A tyrosine in a loop, with a proline right behind it, is the most distinctive feature of this binding site. It offers a broad aromatic face at the edge of a surface otherwise built mostly from helices rich in charged and polar residues. The target is a DUF1311 domain-containing protein, and the sequence shown may be one domain of it. The binder is a nanobody, a single antibody domain that reaches its target largely through three loops, CDR1 to CDR3.

Target sequence: MRAYILTIALALSTSSSFAVSTCDSMPTKNQRMDCWSNLIGDYQREAEEYAFAVQESKKVPANVKHAVEEKHQAISNDANARCRKDELGYPENTCYIQQIQMFKDFTYKQTSKFGVPDKRLN

Starting nanobody: QVQLQESGGGLVQAGGSLRLSCAASGSTSRINIMGWYRQAPGKEREFVAGIAKDGSTTYADSVKGRFTISRDNDTVYLQMNSLKPEDTAVYYCAASSLDVPPERGYMSYWGQGTQVTVSS

Residues are numbered sequentially along each chain, so the nanobody numbers do not follow an antibody scheme. The binding effects described here are plausible, but they are only predictions, and the structures are computed as well.

The tyrosine is the target's Y90. In the starting model, the binder's P101 and R104, both in CDR3, pack against it, and E103 hydrogen-bonds to it. R104 also forms a salt bridge with the target's D86 and hydrogen bonds with N93 and the backbone of P91. At another part of the site, the binder's R30, in CDR1, pairs with the target's E69 and hydrogen-bonds to H72. Between these anchors, the rest of CDR3 runs along target helices that include Q44, R45, E48 and Q73. Each variant below changes one binder residue in the working design, and the question each time is whether the change suits its surroundings.

The first variant carries S97Y, in CDR3. With S97Y, the association of this binder with the target is predicted to hold, at about the level of the working design. S97 uses its backbone to hydrogen-bond to the target's E48 and Q73, and its side chain makes a further hydrogen bond to E48. Y97 keeps only the backbone bond to E48, but it packs on both E48 and H72. Meanwhile, the binder's R30 loses its hydrogen bond to H72. The likely reading is an even trade, with aromatic surface gained and polar contacts given up. The working design keeps S97.

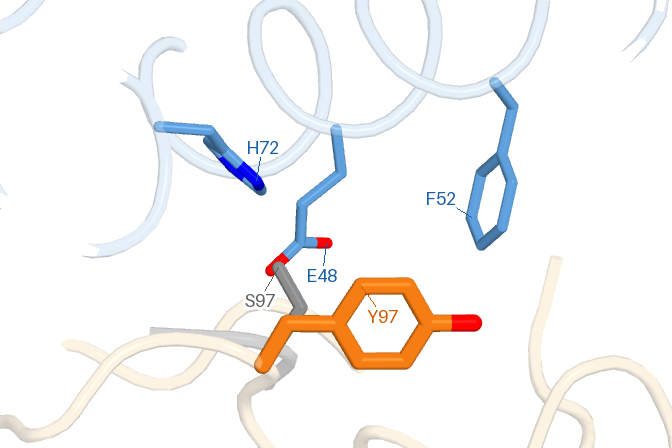
S97Y in close-up, with the old side chain in gray, the new one in orange and the target's E48, F52 and H72 in blue. The close-ups each come from a single predicted structure, whose polar contacts are dashed; some don't hold up in repeat predictions, and the text doesn't count them.

Next comes S108V, near the end of CDR3. Given S108V, the variant is expected to fall short of the working design in binding the target. S108 packs on the target's R45 and hydrogen-bonds to it through its backbone. V108 packs on Q44 instead, and the backbone bond is gone. Nearby, the binder's Y106 loses its backbone hydrogen bond to Q44, and Y109 no longer packs on R45. Valine's greasy side chain probably suits this polar stretch of helix less well than a small hydroxyl does. S108 stays.

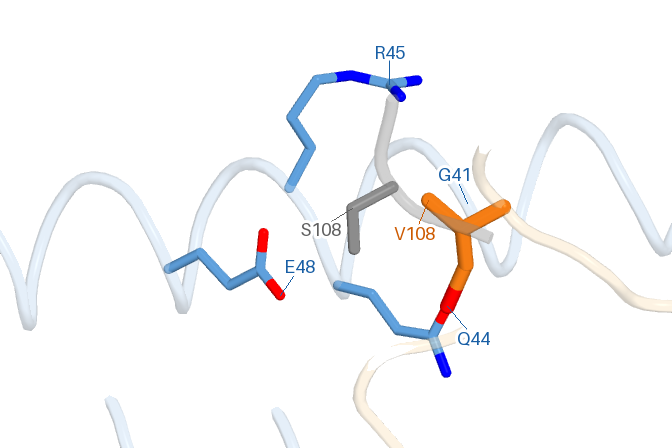
S108V beside the target's G41, Q44, R45 and E48.

The third replacement is N32K, in CDR1. Looking at N32K, the predicted binding verdict is favorable. N32 has no lasting contact with the target, and K32 only comes near Q73, so the new side chain accounts for little by itself. Other binder residues gain more: R45 hydrogen-bonds to the target's S37, Y106 packs on N93, and S108 hydrogen-bonds to Q44. A positive charge may be welcome on a target surface with many acidic residues, though these contacts do not prove it. K32 joins the working design, and the variants that follow are built on it.

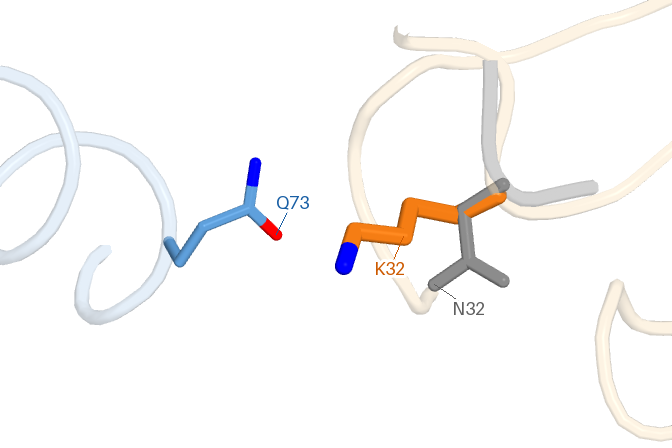
N32K beside the target's Q73.

In the middle of CDR3 sits D99, and this variant makes it D99L. With D99L, the association of this binder with the target is predicted to deteriorate. D99 lies close to the target's Q73 and S76, while L99 only grazes S76. The binder's E103 now packs on Y90, but Y106 loses its packing on N93 and S108 its hydrogen bond to Q44. Leucine cannot offer polar groups to these polar neighbors, which is a reasonable explanation for the drop. D99 is retained.

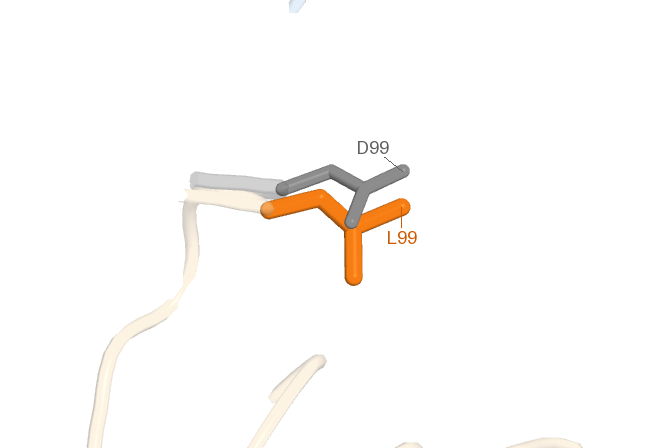
D99L in close-up, where no target residue is near enough to be drawn.

One position earlier, the replacement is L98V, which trades one hydrophobic side chain for a shorter one. Given L98V, the variant is expected to fall short of the working design in binding the target. L98 packs on the target's Q44 and H72, whereas V98 reaches only H72. The binder's R104 gains a backbone hydrogen bond to S37. Against that, Y106 no longer packs on N93, and S108 loses both its hydrogen bond to Q44 and its packing there. Valine is probably too small to cover both neighbors. L98 remains.

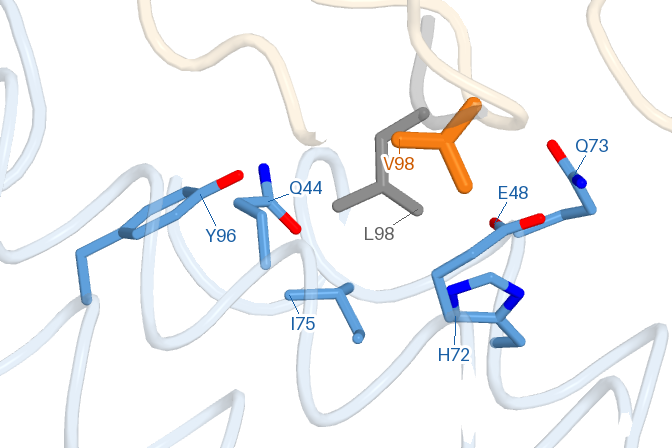
L98V among the target's Q44, E48, H72, Q73, I75 and Y96.

R30E reverses the charge of the CDR1 anchor. Looking at R30E, the predicted binding verdict is strongly unfavorable. R30 forms a salt bridge with the target's E69 and a hydrogen bond to H72. With E30, the model does not settle on a dependable placement of the binder, so there are no new contacts worth reading. The simplest inference is electrostatic, since a glutamate facing E69 sets two negative charges against each other where opposite charges had paired. R30 stays in the working design.

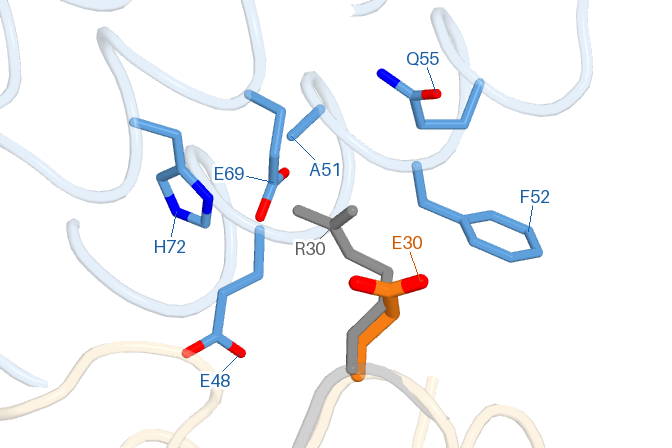
R30E near the target's E48, A51, F52, Q55, E69 and H72.

At the start of the CDR3 stretch that meets the target, S96T adds a single methyl group and keeps the hydroxyl. With S96T, the association of this binder with the target is predicted to improve. S96 only skims the target's Q44, while T96 hydrogen-bonds to E48. The slightly larger side chain may favor an arrangement in which the hydroxyl can serve this acidic residue. T96 enters the working design alongside K32.

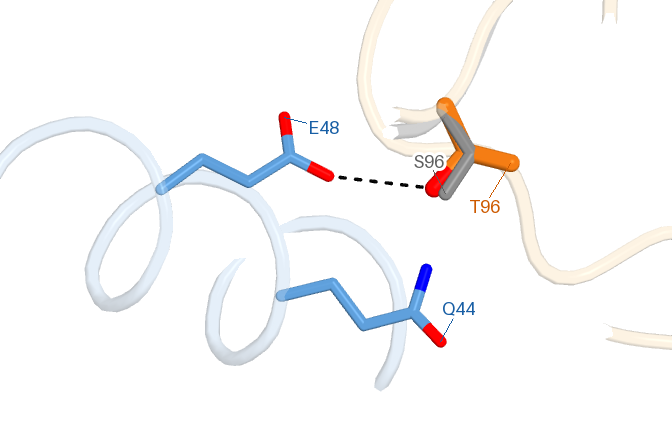
S96T beside the target's Q44 and E48.

The same position is then changed again, with T96H. Given T96H, the variant is expected to fall far short of the working design in binding the target. T96 hydrogen-bonds to the target's E48. H96 leaves the model without a trustworthy placement, so its contacts cannot be compared. Histidine can also form hydrogen bonds, so polarity alone does not explain the result, and its bulkier ring may simply fit poorly here. T96 is kept.

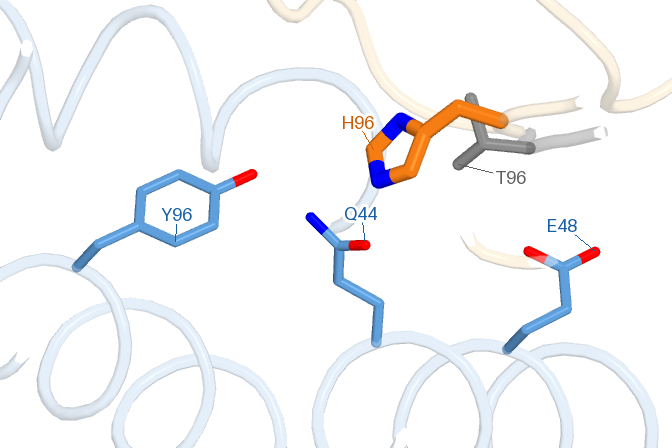
T96H near the target's Q44, E48 and Y96.

R104E changes the residue that grips the tyrosine loop. Looking at R104E, the predicted binding verdict is strongly unfavorable. R104 pairs with the target's D86, packs on Y90, and hydrogen-bonds to N93 and the backbone of P91. E104 holds none of these, and the whole binder shifts on the target. In the new placement, the binder's Y106 packs on Y96 and S108 on E48, but P101 leaves Y90, S97 no longer packs on E48, and R45 loses its bond to S37. A negative charge near D86 would be expected to repel rather than pair. R104 stays.

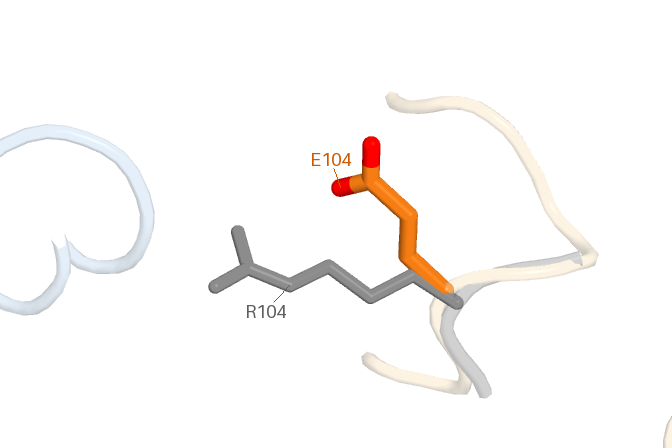
R104E, with the old binder laid onto the new pose and no target residue near enough to be drawn.

Back in CDR1, the variant carries S27R. With S27R, the association of this binder with the target is predicted to deteriorate. Both S27 and R27 pack on the target's F52, so the direct contact survives. The losses are among other binder residues: Q1 no longer packs on F52, R45 loses its hydrogen bond to S37, and S108 loses its bond to Q44. The much larger arginine may crowd Q1 at their shared aromatic neighbor. The working design keeps S27.

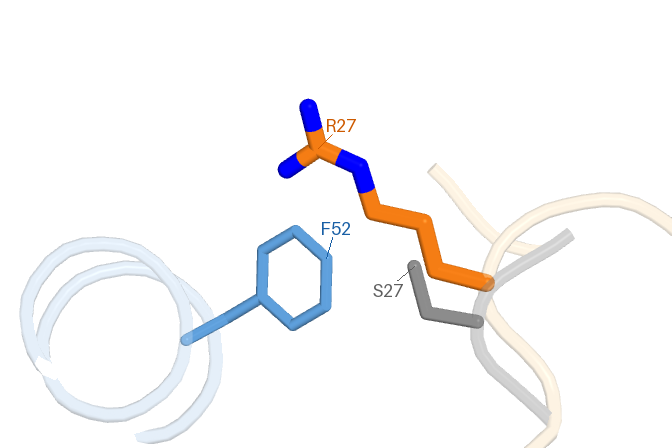
S27R beside the target's F52.

Position 99 is revisited with D99N, which removes the charge but keeps a polar side chain of similar size. Given D99N, the variant is expected to about equal the working design in binding the target. D99 hydrogen-bonds to the target's S76 through its backbone. N99 loses that bond but stays close to Q73 and S76. Because asparagine does about as well as aspartate, the negative charge itself seems to matter little. D99 stays.

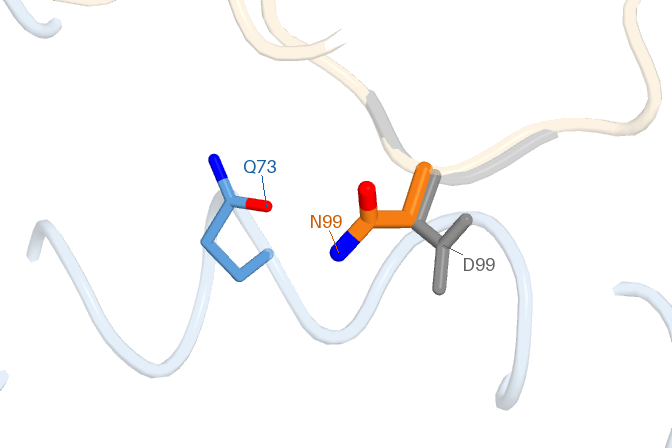
D99N beside the target's Q73.

T96K places a long, positively charged side chain near the target's E48. Looking at T96K, the predicted binding verdict is unfavorable. T96 hydrogen-bonds to E48, but K96 merely approaches Q44 and E48 without a firm bond to either. Elsewhere in the binder, Q39 bonds to D34, R45 exchanges S37 for N38, and L98 packs on Q73, while P101 loses Y90 and G105 its backbone bond to S37. Opposite charge alone is evidently not enough here, and lysine's length may be the difficulty. T96 remains.

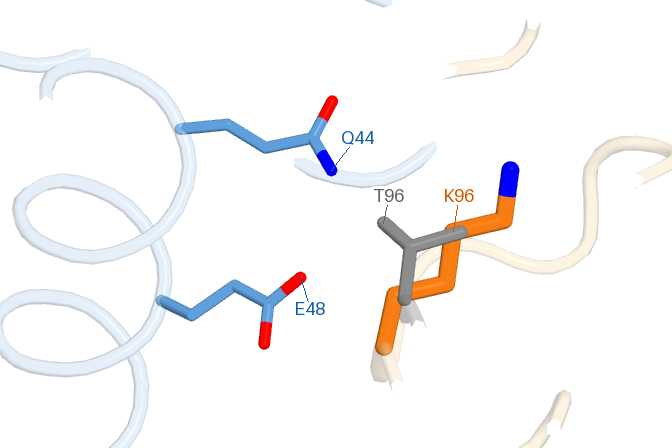
T96K beside the target's Q44 and E48.

L98V now returns, this time with T96 in place. With L98V, the association of this binder with the target is predicted to deteriorate sharply. As before, L98 packs on the target's Q44 and H72, and V98 keeps only H72. The binder's Y106 again loses N93, and S108 its bond to Q44. The smaller side chain again gives up hydrophobic cover, although the contacts do not show why the penalty is larger this time. L98 is retained.

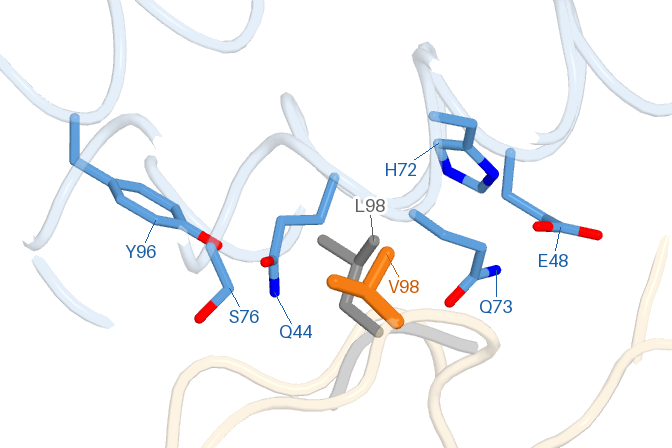
L98V among the target's Q44, E48, H72, Q73, S76 and Y96.

M107A trims a long hydrophobic side chain in CDR3 to a methyl group. Given M107A, the variant is expected to fall far short of the working design in binding the target. M107 sits only at the fringe of the target's G41 and Q44, and A107 does the same. Other binder residues change more: Q1 stops packing on F52, Y106 leaves N93, and S108 loses its bond to Q44. Methionine's bulk may help support the loop, but the direct contacts do not explain so large a drop. M107 stays.

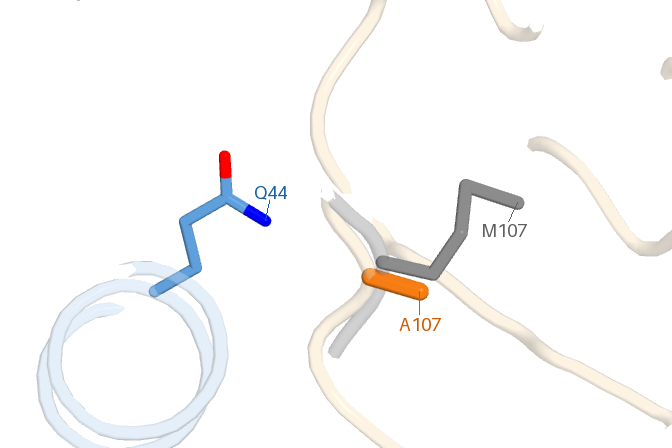
M107A beside the target's Q44.

T96G takes the side chain at position 96 away altogether. Looking at T96G, the predicted binding verdict is strongly unfavorable. T96 hydrogen-bonds to the target's E48, and G96 has no lasting contact at all. The binder's R30 gains packing on A51, but Q1 loses F52, Y106 loses N93, and S108 loses its bond to Q44. Without a hydroxyl, glycine has no side chain with which to answer E48, and its flexibility may also loosen the loop. T96 is kept.

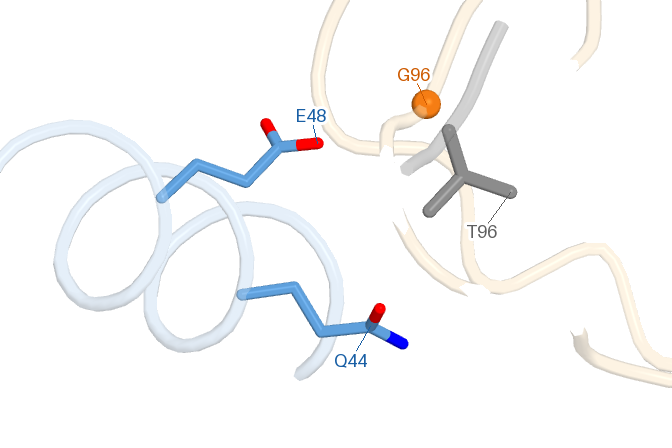
T96G beside the target's Q44 and E48.

The overall best design is therefore the starting nanobody with two replacements, N32K and S96T. It is predicted to bind far better than the start, and its modelled interface carries moderate confidence.

Best design: QVQLQESGGGLVQAGGSLRLSCAASGSTSRIKIMGWYRQAPGKEREFVAGIAKDGSTTYADSVKGRFTISRDNDTVYLQMNSLKPEDTAVYYCAATSLDVPPERGYMSYWGQGTQVTVSS

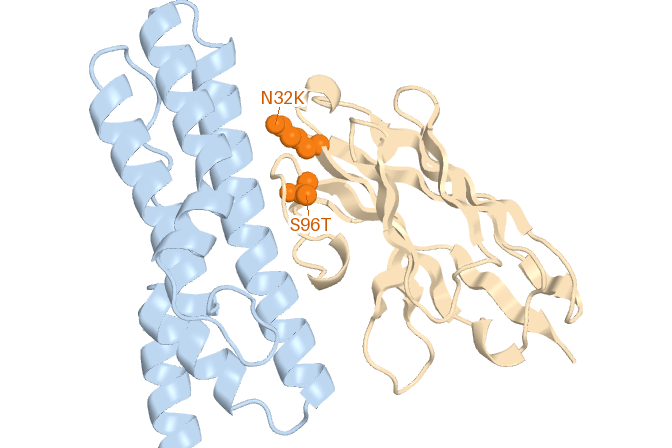
The whole complex, with the target in pale blue, the binder in pale orange and the side chains that differ from the start as orange spheres.

What does this target want from a binder? The predictions favor a positive charge at each end of the interface: R30 facing the target's E69 and H72, and R104 facing D86, Y90, P91 and N93. Reversing either charge is predicted to be very costly, so acidic side chains are best avoided there. K32 also helps, but with little direct contact its reason remains open.

Between those anchors, the needs are finer. Position 96 favors threonine, small and hydroxyl-bearing, over serine, histidine, lysine or glycine. Position 98 favors leucine's fuller hydrophobic reach over valine, in both settings tested. Position 99 favors a polar side chain, charged or not, over leucine. Position 97 accepts serine or tyrosine about equally. Serine is favored over valine at 108 and over arginine at 27, and methionine over alanine at 107, though that last preference is poorly explained by contacts. P101 and Y106 make prominent contacts in the best model, but neither has been varied, so their importance is only inferred. Overall, the predictions favor matching charge at the edges, keeping small polar groups near E48, Q44 and R45, and avoiding both added bulk and lost reach in the middle of CDR3.